Target, pyridoxamine 5'-phosphate oxidase: MKKLDTTKLTDEQIEFFNSHLPYMATVNANGVPQVGPKASLKAIDASTIQYLEKTKSTAYANLKNGSVAAIVVADVPTHKAFRVLGHAEIHEGDDYAKKIVSGTDTPEAFVVNIKIEEIDA

Starting binder, a nanobody: EVQLVESGGGLVQPGRSLTLSCAASGFSISDYYMGWYRQAPGKQRELVAAIAVQGTRYADSVKGRFTISRDNAKNSIYLQMNSLRPEDTALYYCAAPDDDQLETYWGQGTQVTVSS

This is the structural model for those sequences.
């Protein structure tokens, strides 16, 4: 993969992201990583990967403590993949979060927006 | 405790239909990436169908014959299998990520046998 000159996803990359299972990595304060599948991640626009935090997971604790998020999506049959890096903008029950979670089956969820800082493709 | 329980497998004749069900417990499946996989004897496990945050995906061998769907109220996904063929014979698994632990849960599987 090569670092791109843009931090904005193309429409094709948004569609690819949203149709595949993303994997996310975070690190704790001691530099210990956690990585695995994160089924709820969604590209909501060219600059933002969003998920709803329902459980205060280890990944959430790392993001809240300033961890970078590294998120990869891949399609094994076609050998296509790309990765994004960014940091979380966290919304804990504020007006923004309430607008996003209103009408969902998890209205108490926090909203986590990963703001894209780097795209490797 | 996260559990995935498959059901609906059985012995059917070629050309017939079968519906598999996967009931999830211990988490909500709303807007989750989930999938049906299968493993025939002596073969590797393969993705059959997935339901993502946006859209669905199918293995080429089942396109037009199989349909994945989700019922959030029953916390379940389904696999409608039409025009079954002997090569569809396999143990079928439901799988889901555990977003909290960043790992994959697998069900025990349900056997589908397509035979004359």
């Amino acid at each position: 993969m090569k670092k791109l000159d843009t931090t904005k996803l193309t429409d094709e990359q948004i569609e690819f992201f949203n149709s595949h299972l993303p994997y996310m990595a975070t690190v704790n304060a001691n530099g210990v990583p956690q990585v695995g599948p994160k089924a709820s991640l969604k590209a909501i626009d060219a600059s933002t990967i969003q998920y709803l935090e329902k459980t205060k997971s280890t990944a959430y604790a790392n993001l809240k403590n300033g961890s970078v998020a590294a998120i990869v999506v891949a399609d094994v049959p076609t050998h296509k993949a790309f990765r994004v890096l960014g940091h979380a903008e966290i919304h804990e029950g504020d007006d923004y979060a309430k607008k996003i979670v209103s009408g969902t089956d998890t209205p108490e969820a926090f909203v986590v927006n990963i703001k894209i800082e780097e795209i490797d493709a | 405790e996260v559990q995935l329980v498959e059901s609906g497998g059985g012995l059917v004749q070629p050309g017939r239909s079968l519906t598999l069900s996967c009931a999830a417990s211990g988490f909500s499946i709303s807007d989750y990436y989930m999938g049906w996989y299968r493993q025939a004897p002596g073969k590797q496990r393969e993705l059959v169908a997935a339901i993502a945050v946006q859209g669905t995906r199918y293995a080429d061998s089942v396109k037009g014959r199989f349909t994945i769907s989700r019922d959030n109220a029953k916390n379940s996904i389904y696999l409608q299998m039409n025009s079954l063929r002997p090569e569809d014979t396999a143990l079928y698994y439901c799988a889901a990520p555990d977003d909290d632990q960043l790992e994959t849960y697998w069900g025990q599987g349900t056997q589908v046998t397509v035979s004359s």

The site centres on two stretches of the target, N18 to L21 and P37 to K42, with D75 and D105 also within reach of the nanobody's binding loops, CDR1, CDR2 and CDR3. Numbering runs sequentially along each chain, not by an antibody scheme. All structures and outcomes here come from model predictions, and none from experiment. Each mutant is compared with its parent, the best design up to that point.

What does Y33F, in the binder's CDR1, do? It probably underperforms in silico, and the parent stays. Y33 rests against target H20, L21 and A39, whereas the mutant cannot be placed reliably. The swap removes only a hydroxyl, so that group may matter, though no specific contact shows why.

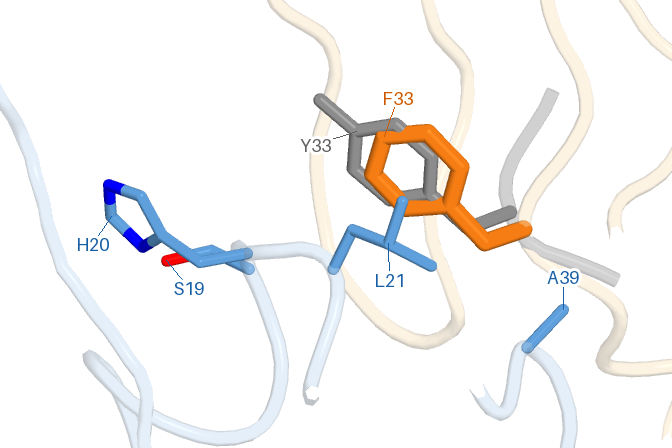
Y33F near target S19, H20, L21 and A39, with the old side chain gray, the new one orange and target residues blue. Dashes in these pictures mark polar contacts in a single prediction; the text counts only contacts that most of the models share.

How does Q54G fare in CDR2? It outperforms the parent in silico and replaces it. Glycine gives up the glutamine's packing and side-chain hydrogen bond with target N18 but keeps the bond between their backbones. Binder V53 gains contact with target N18 and S40, which suggests that removing the side chain lets the loop settle closer.

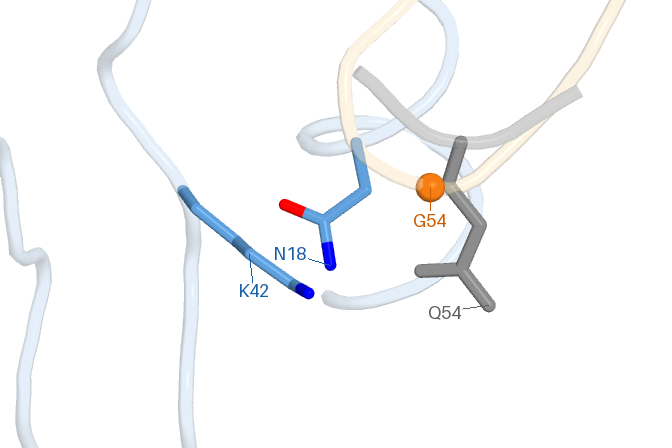
Q54G beside target N18 and K42.

Is R57Y, further along CDR2, expected to help or hurt? It is expected to hurt, so R57 stays. The arginine lies against target S19 and H20, hydrogen-bonds to the S19 backbone and forms a salt bridge with D75. Tyrosine cannot supply that positive charge, a likely reason why the mutant has no dependable modelled position.

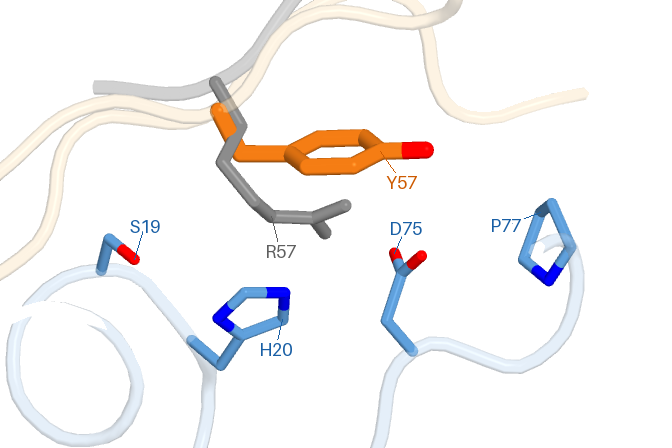
R57Y with target S19, H20, D75 and P77.

What follows from Y33V in CDR1? The mutant underperforms badly in silico and is dropped. In this parent, Y33 contacts target H20, L21 and A39 and shares a backbone hydrogen bond with A39. With valine, no convincing complex emerges, perhaps because a short, branched side chain cannot cover the surface that the ring does.

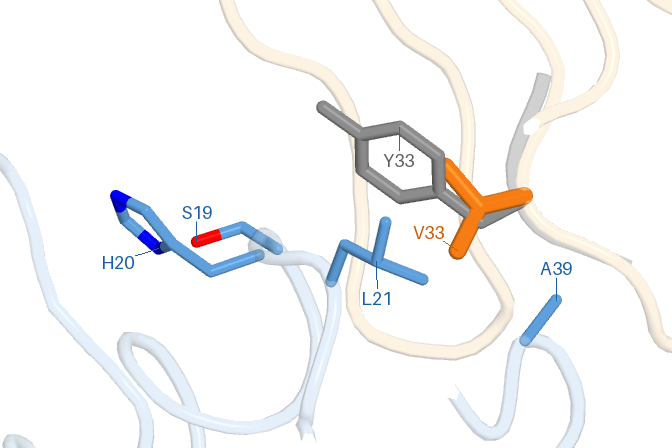
Y33V laid onto the parent's pose, near target S19, H20, L21 and A39.

What about D98G, in CDR3? This swap is expected to help, and the parent becomes Q54G/D98G. Aspartate and glycine both only graze target P37, so the changes lie elsewhere. Binder D99 trades its packing against target K38 and its bond to the A39 backbone for a salt bridge with K38 and a hydrogen bond to target T55, though it also nears the target's like-charged E53. Binder G55 loses a backbone bond to target N18. Glycine's flexibility, or the removal of a charge from an acidic loop, may let D99 reposition.

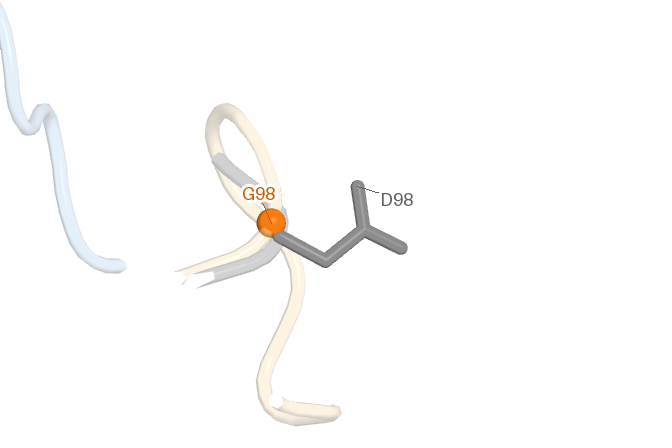
D98G, with no target residue close enough to be drawn.

How does Y33L compare with this parent? It falls far behind in silico, and tyrosine is kept. Where Y33 covers target H20, L21 and A39, the leucine mutant yields no trustworthy arrangement. Hydrophobic character alone seems a poor substitute for a flat aromatic ring.

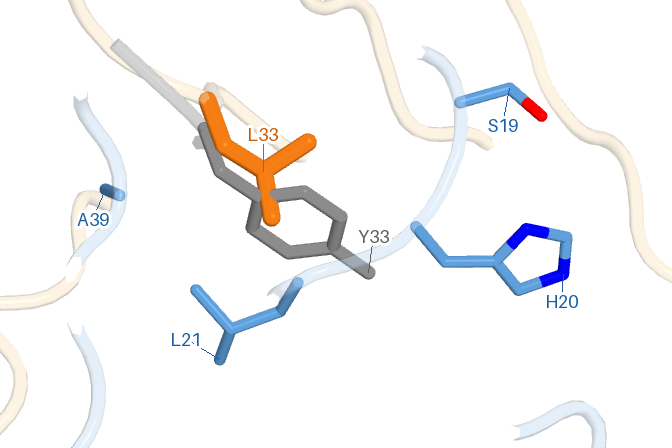
Y33L next to target S19, H20, L21 and A39.

Which way does V53Y, in CDR2, move the design? It comes out about level in silico, so V53 remains. Valine touches target N18, S40 and K42, while tyrosine keeps N18 and K42 and adds a backbone bond to N18. Binder D31 gains a salt bridge with target K42, but binder P97 loses target P37, and binder D99 its bond to target T55. The gains and losses may cancel.

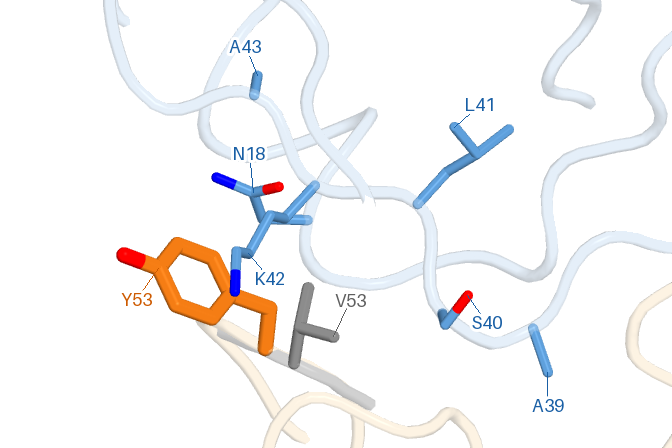
V53Y among target N18, S40, K42 and their neighbours.

What does R57Y do with D98G present? It underperforms in silico again and is set aside. The arginine's hydrogen bond and packing with target H20 disappear, along with its salt bridge to D75, and tyrosine only brushes target D75 and P77. Binder G55 regains its backbone bond to target N18, apparently too little to compensate.

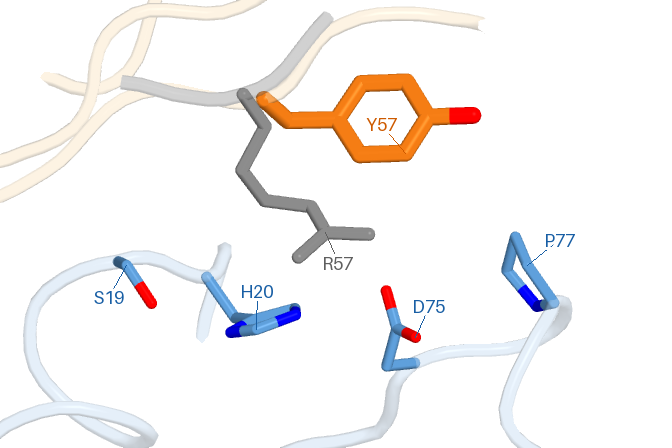
R57Y alongside target S19, H20, D75 and P77.

And Y32I, in CDR1? The swap is expected to make little difference, and the parent is unchanged. Y32 leans on target A39, and isoleucine reaches both A39 and S40. This modest packing role does not appear to need a ring.

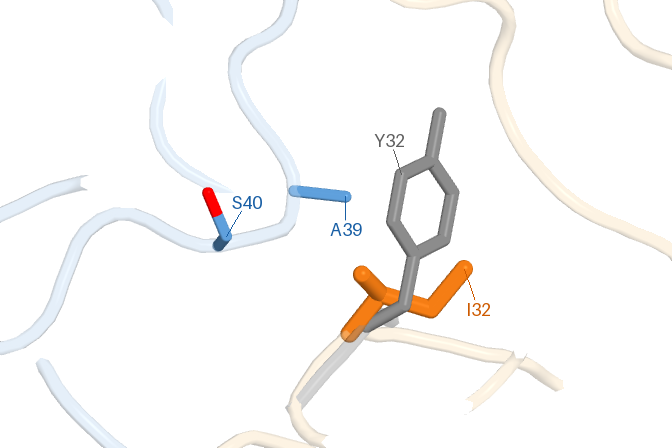
Y32I beside target A39 and S40.

What is the effect of D100T in CDR3? It is expected to hurt severely, so D100 stays. The aspartate hydrogen-bonds to target Q34, pairs its backbone with that of P37 and lies against K38. The threonine mutant cannot be positioned with confidence. Losing a negative charge beside the lysine could be responsible, as could branching close to the backbone.

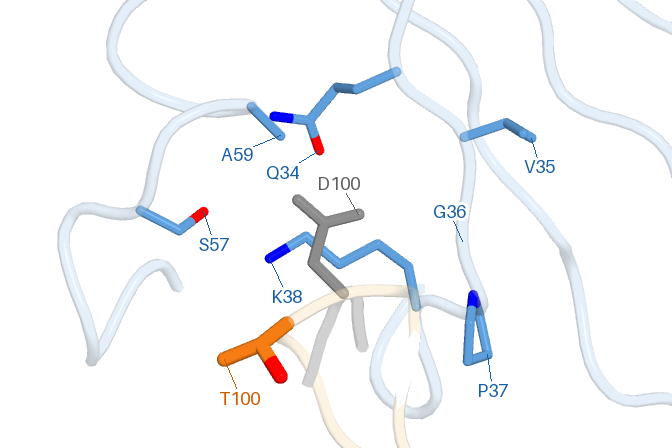
D100T with target Q34, P37, K38 and nearby residues.

How does CDR2 respond to V53E? The mutant underperforms by a wide margin in silico and is discarded. Valine's contacts with target N18, S40 and K42 give way to an uncertain placement. Although glutamate might seem a natural partner for K42, this spot seems to prefer uncharged packing, which both valine and tyrosine offer.

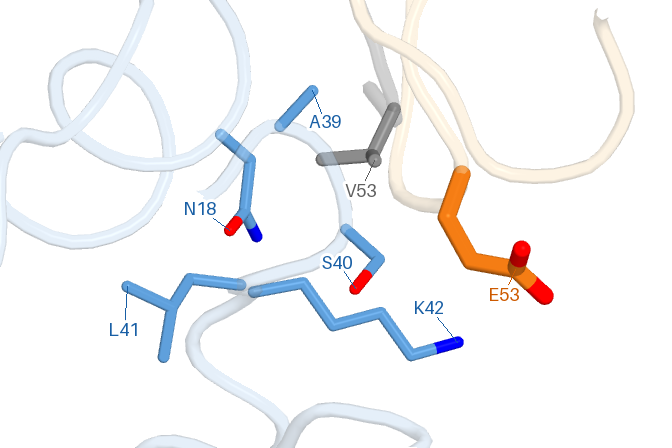
V53E near target N18 and the stretch from A39 to K42.

Does D99S, in CDR3, help or hurt? It is expected to hurt greatly, and the parent stands. D99 forms a salt bridge with target K38 and both touches and hydrogen-bonds to target T55. Serine would relieve any repulsion from target E53, yet it gives no reliable complex, suggesting that the carboxylate contributes more than it costs.

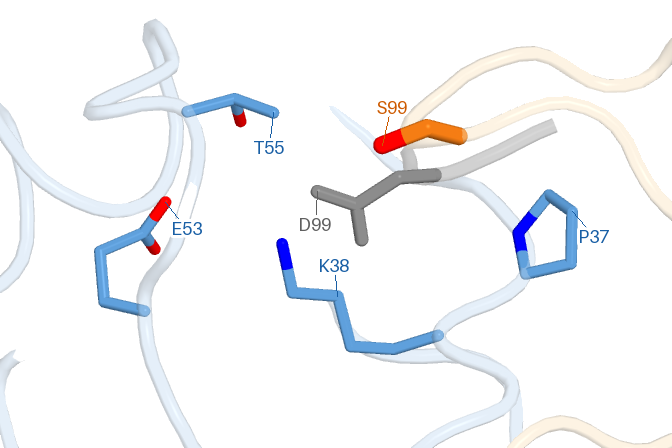
D99S with target P37, K38, E53 and T55.

Where does Y33Q leave the design? It lands far below the parent in silico and is not kept. Y33's packing against target H20, L21 and A39 has no clear counterpart, since the mutant's position is unresolved. Glutamine can form hydrogen bonds, but polarity without the ring appears insufficient.

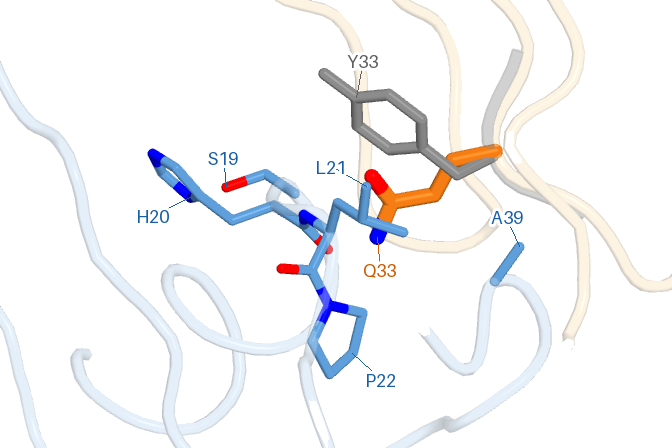
Y33Q overlaid on the parent's pose, with target S19 to P22 and A39.

What happens when Y33V is made in the Q54G/D98G parent? Once more it underperforms heavily in silico, and Y33 stays. No credible placement replaces the tyrosine's fit against target H20, L21 and A39. The altered CDR3 does not seem to lessen the need for the ring.

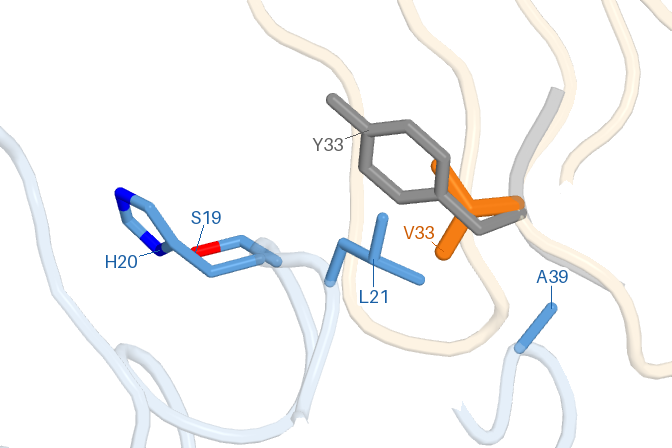
Y33V superimposed on the parent's pose, by target S19, H20, L21 and A39.

How does D99T perform in CDR3? It underperforms sharply in silico and is left behind. The aspartate's links to target K38 and T55 give way to a poorly defined complex. As with serine, a neutral hydroxyl seems unable to stand in for the charged group.

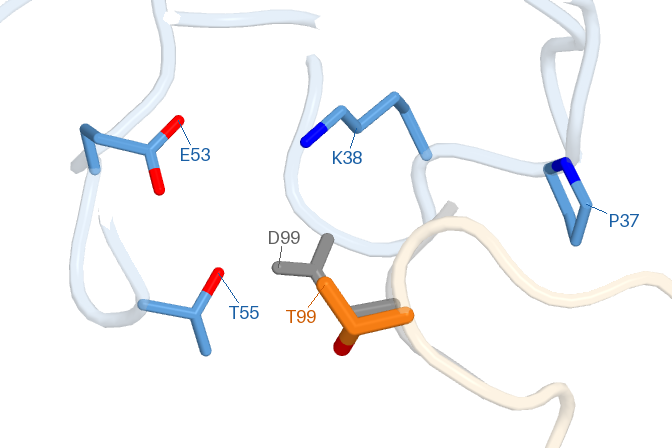
D99T beside target P37, K38, E53 and T55.

What comes of G54F in CDR2? It is expected to hurt a great deal, so glycine is retained. Phenylalanine keeps the backbone bond to target N18, packs against E15 and N18, and bonds through its backbone to S19. However, binder S28 loses target D105, binder V53 loses target S40, and binder P97 loses target P37. Bulk here may shift the whole nanobody, buying local contacts at the expense of the wider fit.

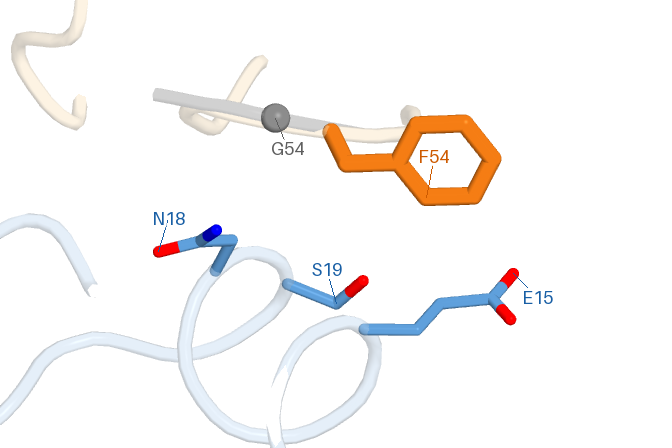
G54F near target E15, N18 and S19.

What does P97V bring to CDR3? It outperforms the parent by a wide margin in silico and is carried forward. Valine touches the same target residues as proline, L21 and P37. Elsewhere, binder D31 gains packing with target S40 and a salt bridge with target K54, and binder G55 recovers its backbone bond to target N18, while binder Y32 and Y33 leave target A39. Releasing proline's backbone constraint may let the loops seat better, though the contacts alone do not explain so large a gain.

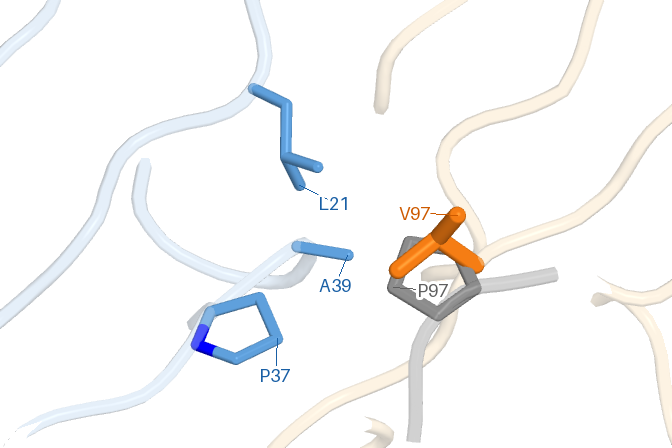
P97V with target L21, P37 and A39.

How does D99L fare in this new parent? It is expected to hurt substantially, and D99 remains. The aspartate now lies against target K38 and hydrogen-bonds to the backbones of A39 and S40 and to the S40 side chain. Leucine only skims this stretch, plausibly because its nonpolar side chain can accept none of those bonds.

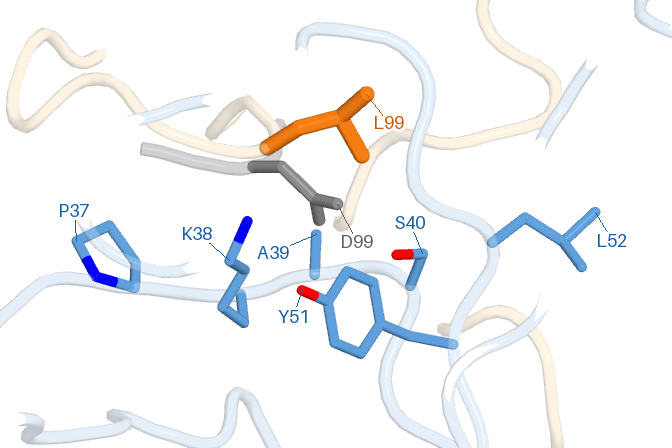
D99L among target P37 to S40, Y51 and L52.

What does Q101F do in CDR3? The mutant strongly underperforms in silico and is not adopted. Q101 hardly reaches target P37, whereas phenylalanine settles on target G36, and new backbone bonds appear elsewhere. Yet binder D100 loses its salt bridge with target K38, binder R57 its bond to the target S19 backbone, and binder V53 its contact with target S40. These losses may outweigh the additions.

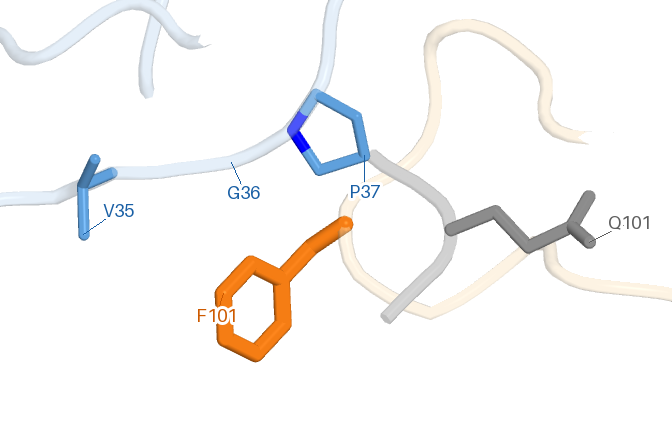
Q101F beside target V35, G36 and P37.

The best design overall is Q54G/P97V/D98G, which far outperforms the start in silico and has a confidently predicted interface.

Its sequence: EVQLVESGGGLVQPGRSLTLSCAASGFSISDYYMGWYRQAPGKQRELVAAIAVGGTRYADSVKGRFTISRDNAKNSIYLQMNSLRPEDTALYYCAAVGDDQLETYWGQGTQVTVSS

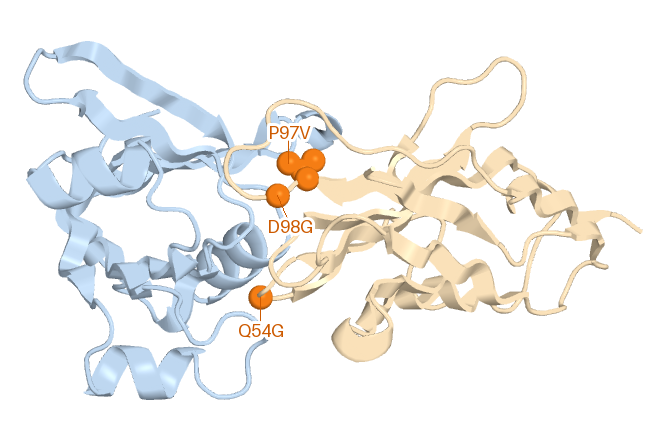
The whole final complex, with the target pale blue, the binder pale orange and the side chains that differ from the start as orange spheres.

Against this target, the predictions favor a binder with a small packed core flanked by charged anchors. Binder Y33 covers target H20 and L21, and binder position 97 meets target L21 and P37, with valine preferred to proline. Binder R57 supplies a positive charge for target D75 and hydrogen bonds to S19 and H20. Binder D99 and D100 present acidic side chains to the target's P37 to S40 stretch. Supporting contacts run from binder S28 and S30 to target D105, from binder D31 to target K54, and from the CDR2 backbone to target N18.

The predictions also favor glycine at binder positions 54 and 98, and they tolerate valine or tyrosine at 53 and tyrosine or isoleucine at 32. They argue against removing the ring at 33, neutralizing 57, 99 or 100, placing an acid at 53, or adding a bulky aromatic at 54 or 101, even where it makes new contacts.